# Antibody Fv variants against a Sphingomonas DUF1488 protein

The target was a DUF1488 domain-containing protein from Sphingomonas: MPNTGLTIDTATFTDNPTDYQVEFTGTVDDEQQQFAVKYSALEALAGEQTLDDPLSVAQAQTARLAEAAGKALGRGQASDLVTIGEGDLL

Starting Fv, with heavy (HC) and light (LC) chains each numbered sequentially: VH: EVQLVQSGAEVKKPGESLKISCKGSGYSDDLRSVGWVRQMPGKGLEWMGMILPMTNKAYYSEKFKVQVTISADKSISTAYLQWSSLKASDTAMYYCARPKSESDTQYEYWGQGTLVTVSS VL: DIVMTQTPLSLSVTPGQPASISCRSSQSLVRYDGRTLLHWYLQKPGQSPQLLIYEASNRASGVPDRFSGSGSGTDFTLKISRVEAEDVGVYYCMQQYQVPYTFGQGTKVEIK

This is the structural model for those sequences.
Amino acid sequence: MPNTGLTIDTATFTDNPTDYQVEFTGTVDDEQQQFAVKYSALEALAGEQTLDDPLSVAQAQTARLAEAAGKALGRGQASDLVTIGEGDLL
Amino acid sequence: EVQLVQSGAEVKKPGESLKISCKGSGYSDDLRSVGWVRQMPGKGLEWMGMILPMTNKAYYSEKFKVQVTISADKSISTAYLQWSSLKASDTAMYYCARPKSESDTQYEYWGQGTLVTVSS
Amino acid sequence: DIVMTQTPLSLSVTPGQPASISCRSSQSLVRYDGRTLLHWYLQKPGQSPQLLIYEASNRASGVPDRFSGSGSGTDFTLKISRVEAEDVGVYYCMQQYQVPYTFGQGTKVEIK
């Protein structure tokens, strides 16, 4: 279920293997926020141990990512980039 | 203790194929990233690319993208560097390297190197 | 690609004297979280490269305190306060800020 007021711009999904994450832009109340979902969280979303195409997994799981992004944002730590881990999937 | 052990030195002729290996030990099933570095005789270090076994995706420096294939077998903690058709200019020392943890980028661990000699 | 430029490319040092190596990147290596993804490696003669300094200023395990790194953004310096015979080799800076990762050309340090 999507977070109220949070919309992911799926055209912004970008693979960042240096930091083991997929990055994207979300919009909350007409303000843009940068997010990164760690590969470990994407693997948990995929339900498999192997993550062959991180961008495809992110595209397929946009609704759950929006929910997790909202939870990560709600932790209250201000950041230019908000990181989404496995704990945000609960 | 993490160790990277590379396959032995190779003497090949132009046009032959070759696959060299980098086997890791001292960590459970967490092979985060393995990079490959070339050093031509008397020259500096060149980053060739890397494999992320978790995603099974390889990333390449543009110079090497069509020259080699980087792969891994997660079940035996091994990364590979492979040529389909060697050239004399492939003569070099090849190192594998990896970071200590997911949160680190720096190459803490290095293999001993594999000398590849390609001569007509 | 991020270009890494080292100066000097060769350095001949009297034992016990200081040495300084410069590394410049074609763009900032400072990530959004403030970490600087610039690392220094030493390759001693006949050996694999070894990590010396990570994230511009942190010494790797087992590295003597005569080695220090500094800098941020695009300009970085490695210093050896008193060069010893065991310090001979080629020193490389490397950015791991973005793929493709790139090395500097190397600085060969010799004893004269």
């Amino acid at each position: 279920m999507p977070n109220t007021g949070l919309t992911i711009d799926t055209a912004t999904f970008t693979d960042n293997p240096t930091d083991y994450q997929v990055e994207f832009t979300g919009t909350v109340d007409d303000e843009q926020q940068q997010f990164a979902v760690k590969y470990s969280a994407l693997e948990a979303l995929a339900g498999e141990q192997t993550l062959d195409d991180p961008l495809s997994v992110a595209q397929a799981q946009t609704a759950r990512l929006a929910e997790a992004a909202g939870k990560a944002l709600g932790r209250g730590q201000a950041s230019d980039l908000v990181t989404i881990g496995e704990g945000d999937l609960l | 203790e993490v160790q990277l052990v590379q396959s032995g030195a190779e003497v090949k002729k132009p046009g032959e194929s070759l696959k060299i290996s980098c086997k890791g030990s001292g960590y459970s099933d967490d092979l985060r990233s393995v990079g490959w570095v070339r050093q031509m005789p008397g020259k500096g270090l060149e980053w060739m690319g890397m494999i992320l076994p978790m995603t099974n995706k390889a990333y390449y420096s543009e110079k090497f993208k069509v020259q080699v294939t980087i792969s891994a077998d997660k079940s035996i903690s091994t990364a590979y560097l492979q040529w389909s058709s060697l050239k004399a200019s492939d003569t070099a020392m090849y190192y594998c390297a990896r970071p200590k943890s997911e949160s680190d980028t720096q190459y803490e661990y290095w293999g001993q190197g594999t000398l590849v000699t390609v001569s007509s | 690609d991020i270009v890494m430029t080292q100066t000097p490319l060769s350095l001949s040092v009297t034992p016990g004297q200081p040495a300084s190596i410069s590394c410049r990147s074609s763009q900032s290596l400072v990530r959004y979280d403030g970490r600087t993804l610039l690392h220094w490696y030493l390759q001693k003669p006949g050996q694999s490269p070894q990590l010396l300094i990570y994230e511009a200023s942190n010494r790797a395990s087992g590295v003597p305190d005569r080695f220090s790194g500094s800098g941020s953004g695009t300009d970085f310096t490695l210093k050896i306060s008193r060069v010893e015979a065991e310090d001979v080799g080629v020193y490389y800076c490397m950015q791991q800020y973005q793929v493709p990762y790139t090395f500097g050309q190397g600085t060969k340090v010799e004893i004269k």

Nothing was measured at the bench; all structures and effects on binding are a model's predictions.

Round 1. HC Tyr59Leu was predicted to impair binding relative to the starting design. In CDR-H2, the tyrosine had hydrogen-bonded to target Asp15 and rested against Pro17. The variant could not be placed reliably, but leucine lacks both the hydroxyl and the ring, which may explain the loss.

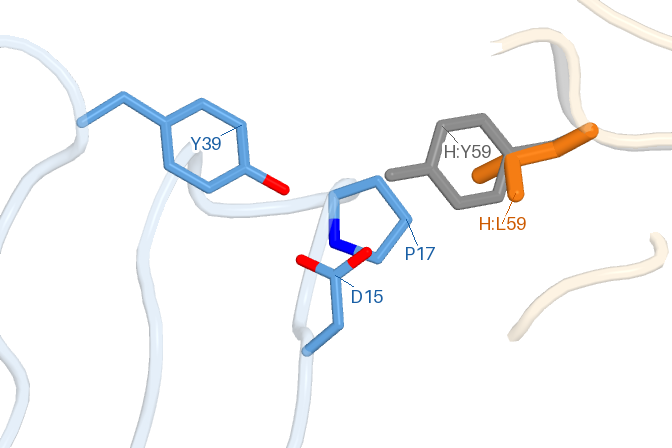
HC Tyr59Leu overlaid on the earlier pose near target Asp15, Pro17 and Tyr39, with the old side chain gray, the new one orange and target residues blue. Each close-up shows one of several predicted models, with close polar atoms joined by dashes; some don't hold up in repeat predictions, and the text doesn't count them.

Round 2. HC Thr55Met/LC Tyr101Gln ranked lower than the start. HC Thr55 had sat against target Tyr39, Leu51 and Pro54, while LC Tyr101 in CDR-L3 had touched and hydrogen-bonded to target Thr18. No dependable pose emerged, and neither mutation could be blamed alone.

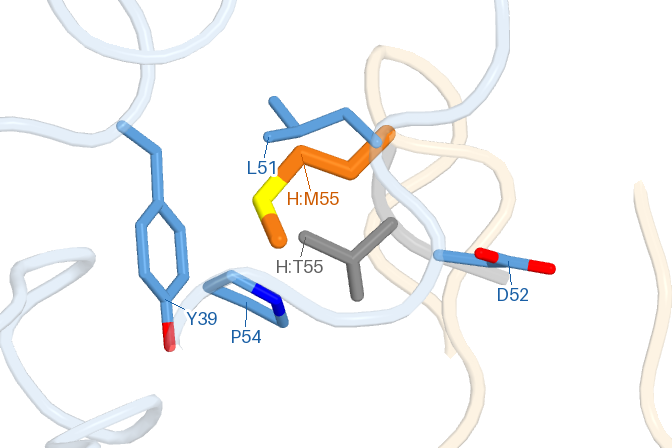
HC Thr55Met with target Tyr39, Leu51, Asp52 and Pro54.

Round 3. The calculation disfavored LC Arg31Leu/Tyr32Phe. In CDR-L1, the arginine had formed a salt bridge with target Asp19, and the tyrosine had hydrogen-bonded to target Gln21 and contacted Leu81. Removing the charge and the hydroxyl plausibly cost those polar interactions, though the new pose was too uncertain to tell.

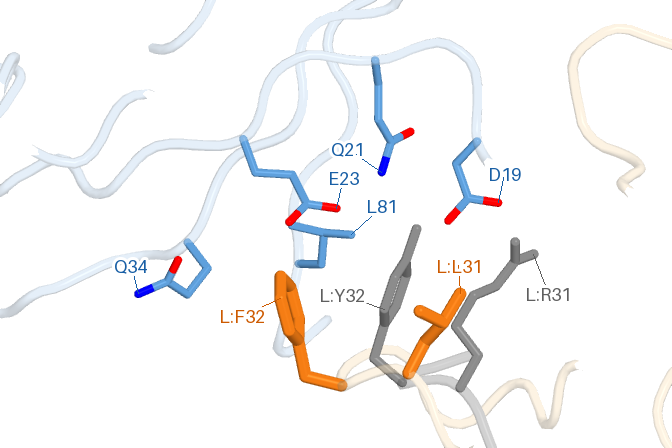
LC Arg31Leu/Tyr32Phe near target Asp19, Gln21 and Leu81.

Round 4. HC Met54Ile/LC Gln96Asn was expected to enhance affinity greatly and became the best design so far. HC Ile54 kept methionine's contact with target Tyr39 but not with Glu43. Where the glutamine had only grazed target Thr18, LC Asn96 made a backbone hydrogen bond to it. HC Thr105 also met Thr18, while packing was lost between LC Tyr101 and Thr18 and between LC Arg31 and target Asp19. Either mutation, or both, could account for the gain.

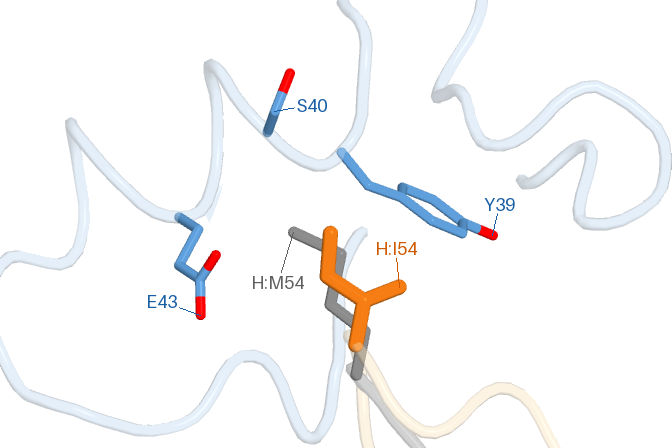
HC Met54Ile beside target Tyr39, Ser40 and Glu43.

Round 5. HC Ser33Gly/Ile54Pro ranked about level with the round 4 design and was not kept. In CDR-H1, serine's packing and backbone hydrogen bond with target Tyr20 dwindled to a faint touch, and proline met target Glu43 instead of Tyr39. Gains elsewhere, including a salt bridge from HC Arg32 to Glu43, may have offset losses such as the LC Asn96 hydrogen bond.

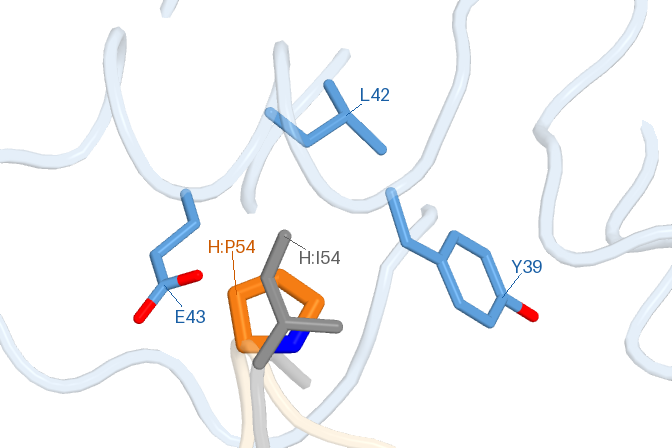
HC Ile54Pro near target Tyr39, Leu42 and Glu43, with the old binder overlaid on the new pose.

Round 6. HC Ser33Ile was predicted to destabilize the complex severely. Isoleucine still lay against target Tyr20, but the backbone hydrogen bond was gone. A bulky, branched side chain may prevent the loop from settling closely against that ring.

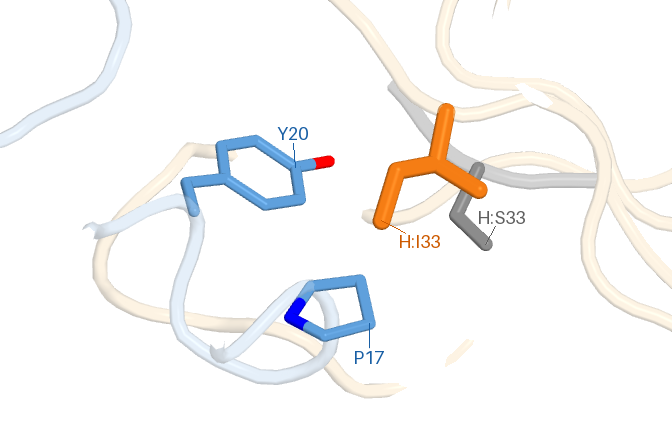
HC Ser33Ile with target Pro17 and Tyr20.

Round 7. HC Ser33Phe/LC Val99Ala was expected to reduce affinity. Phenylalanine likewise contacted target Tyr20 without the backbone hydrogen bond, and LC position 99 merely brushed target Thr18 instead of Pro17. Despite new contacts elsewhere, HC Met50 left Pro17 and HC Tyr59 lost its hold on target Asp15, suggesting that the binder had shifted.

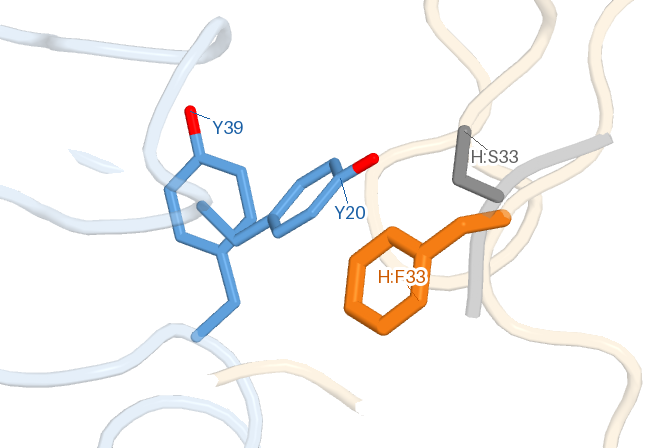
HC Ser33Phe near target Tyr20 and Tyr39, with the old binder overlaid on the new pose.

Round 8. LC Arg31Ile ranked far lower than the best design so far. The salt bridge to target Asp19 gave way to a marginal contact. A short hydrocarbon side chain seems poorly suited to this acidic part of the target.

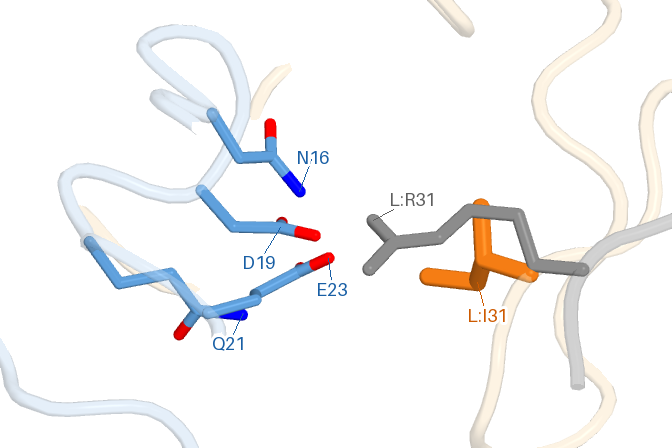
LC Arg31Ile among target Asn16, Asp19, Gln21 and Glu23.

Round 9. HC Arg32Phe left predicted binding about the same and was not adopted. Arginine had leaned on target Tyr20, which phenylalanine hardly reached, so the added ring brought no evident stacking. Elsewhere, HC Glu102 gained a salt bridge with target Lys38, and HC Thr55 lost contact with target Pro54.

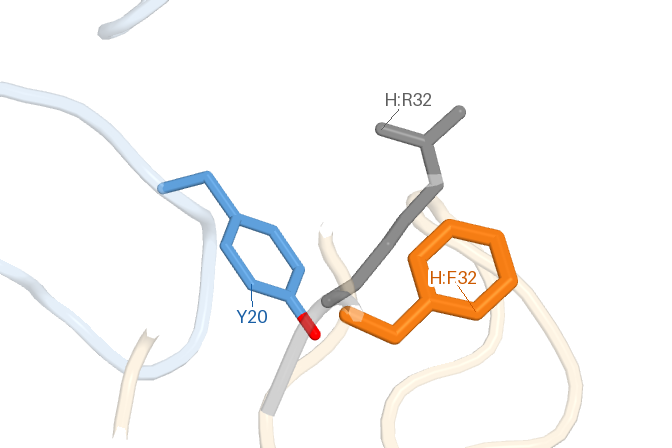
HC Arg32Phe beside target Tyr20.

Round 10. LC Arg31His/Asn96Thr was strongly disfavored by the calculation. Histidine, mostly uncharged at neutral pH, replaced the salt bridge to target Asp19 with a hydrogen bond. Threonine scarcely met target Thr18 and lacked the backbone hydrogen bond. Both changes affected the same target loop, and their costs could not be separated.

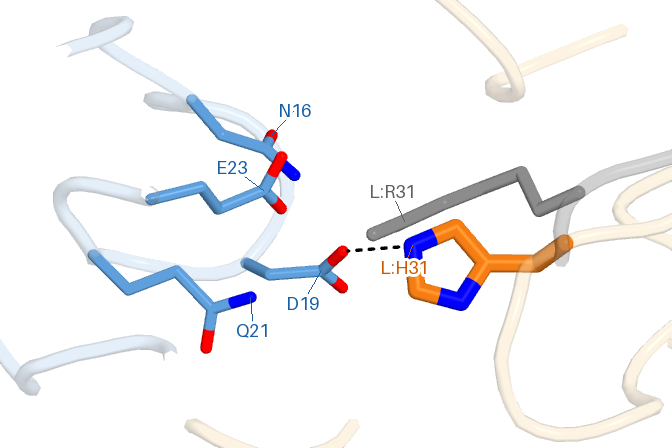
LC Arg31His with target Asn16, Asp19, Gln21 and Glu23.

Round 11. LC Arg31His/Arg35His was predicted to impair binding. LC His31 touched and hydrogen-bonded to target Asp19, again without a salt bridge, and neither residue at LC position 35 engaged the target steadily. Other contacts came and went, with HC Tyr59 losing its hydrogen bond to target Asp15. Reduced positive charge in CDR-L1 was a plausible cause of the decline.

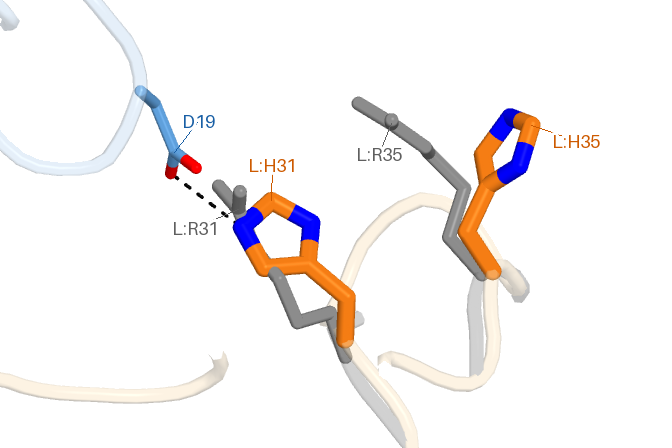
LC Arg31His/Arg35His near target Asp19, with the old binder overlaid on the new pose.

Round 12. LC Leu37Tyr, added to the round 4 design, was predicted to stabilize the complex greatly and was carried forward. Leucine had only skimmed target Thr18, whereas tyrosine lay against both Thr18 and Asp19 and hydrogen-bonded to the latter. Its longer reach and polar tip apparently outweighed a new close approach of like charges between LC Asp33 and target Asp19. LC Asn96 also gained packing against Thr18, and LC Tyr32 traded target Leu81 for Gln34.

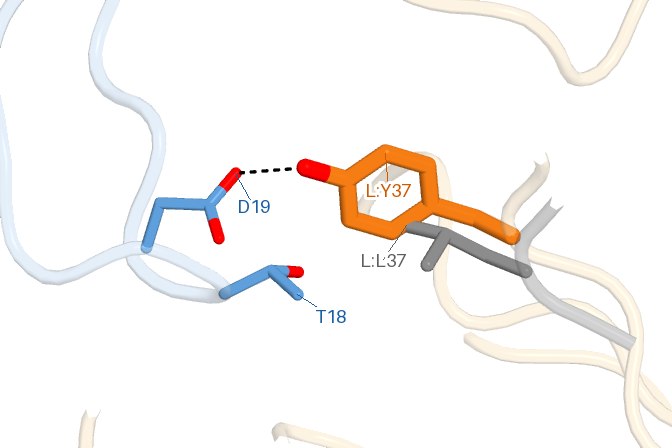
LC Leu37Tyr with target Thr18 and Asp19.

Round 13. HC Arg32Tyr/Glu102Met made little difference to the ranking and was set aside. Tyrosine had less contact with target Tyr20 than arginine had, while methionine in CDR-H3 rested on Tyr20 as glutamate had. Neither original charge appeared essential, although opposing effects could have cancelled.

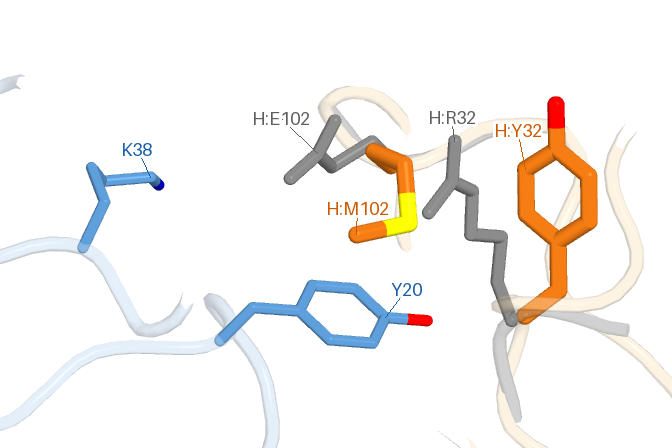
HC Arg32Tyr/Glu102Met near target Tyr20 and Lys38.

Round 14. HC Leu52Val/Thr55Leu was predicted to improve binding over the round 12 design and became the best design so far. The smaller valine retained target Tyr20 but gave up Pro17 and Tyr39. HC Leu55 reached target Pro54 as well as the Tyr39 and Leu51 that threonine had touched, and HC Ile54 picked up target Ser40. Leucine may fill this hydrophobic patch better, but neither mutation was tested alone.

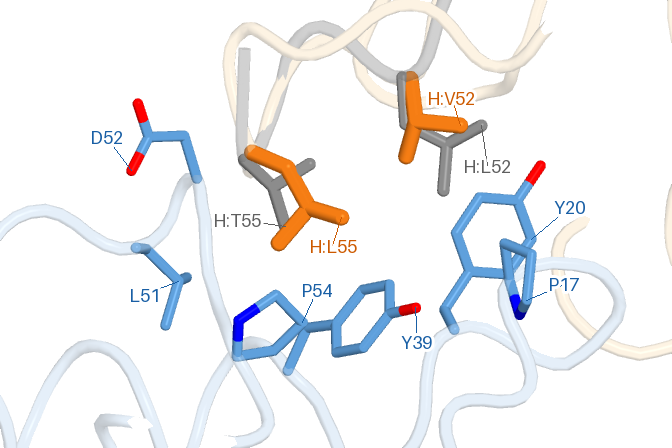
HC Leu52Val/Thr55Leu with target Pro17, Tyr20, Tyr39, Leu51 and Pro54.

Round 15. With LC Arg31Lys, expected affinity was essentially unchanged, and arginine stayed. By this stage the arginine lay against target Asn16 and formed its salt bridge with Glu23. Lysine only brushed Asn16 and Asp19, suggesting that positive charge near this acidic patch mattered more than a particular salt bridge.

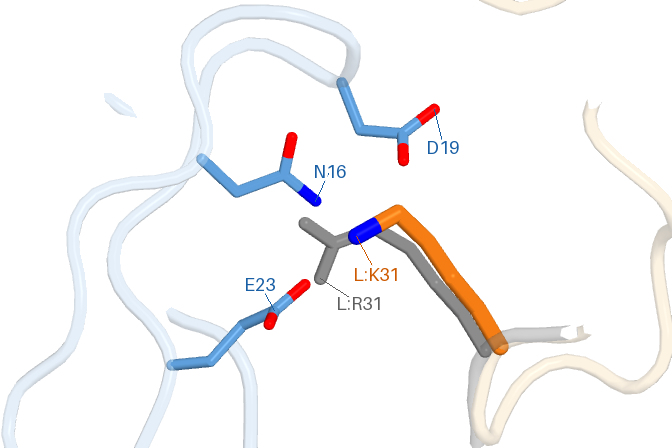
LC Arg31Lys near target Asn16, Asp19 and Glu23.

Round 16. HC Arg32Ile/Ser33Ala ranked on a par with the best design so far and was not retained. Both new residues contacted target Tyr20, but serine's hydrogen bonds to it disappeared, as did the salt bridge from HC Glu102 to target Lys38. Taken with the earlier variants, this suggested that small size mattered more than hydrogen bonding at HC position 33.

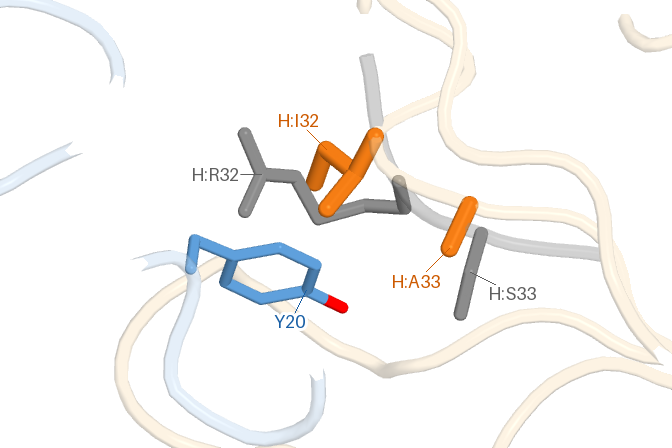
HC Arg32Ile/Ser33Ala beside target Tyr20.

The best design overall came from round 14 and ranked far higher than the start. It carried HC Leu52Val/Met54Ile/Thr55Leu and LC Leu37Tyr/Gln96Asn, and its interface was predicted with confidence.

Final sequence: VH: EVQLVQSGAEVKKPGESLKISCKGSGYSDDLRSVGWVRQMPGKGLEWMGMIVPILNKAYYSEKFKVQVTISADKSISTAYLQWSSLKASDTAMYYCARPKSESDTQYEYWGQGTLVTVSS VL: DIVMTQTPLSLSVTPGQPASISCRSSQSLVRYDGRTYLHWYLQKPGQSPQLLIYEASNRASGVPDRFSGSGSGTDFTLKISRVEAEDVGVYYCMQNYQVPYTFGQGTKVEIK

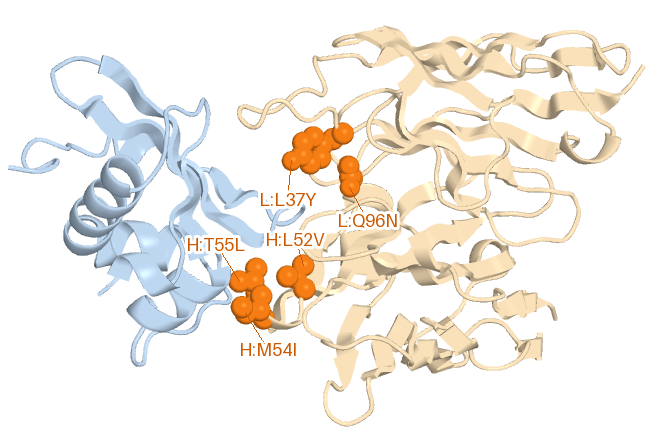
The final complex, with the target pale blue, the binder pale orange and side chains that differ from the start as orange spheres.

The predictions favor a binder that surrounds the target's Pro17–Asp19 loop with residues able both to pack and to hydrogen-bond. Tyrosines at LC 37 and HC 59 have the clearest support, since leucine ranked lower at each. LC Asn96 and LC Tyr101 also hold target Thr18, though they were only varied alongside other mutations. Near target Asp19 and Glu23, LC 31 is best served by arginine or lysine. Around target Tyr20, Tyr39, Leu51 and Pro54, the favored combination is aliphatic: HC Val52, Ile54 and Leu55. HC 33, against Tyr20, suits a small residue, while HC 32 tolerates varied side chains.

The predictions argue against bulk at HC 33, uncharged residues at LC 31, and replacing the hydrogen-bonding tyrosines with nonpolar side chains.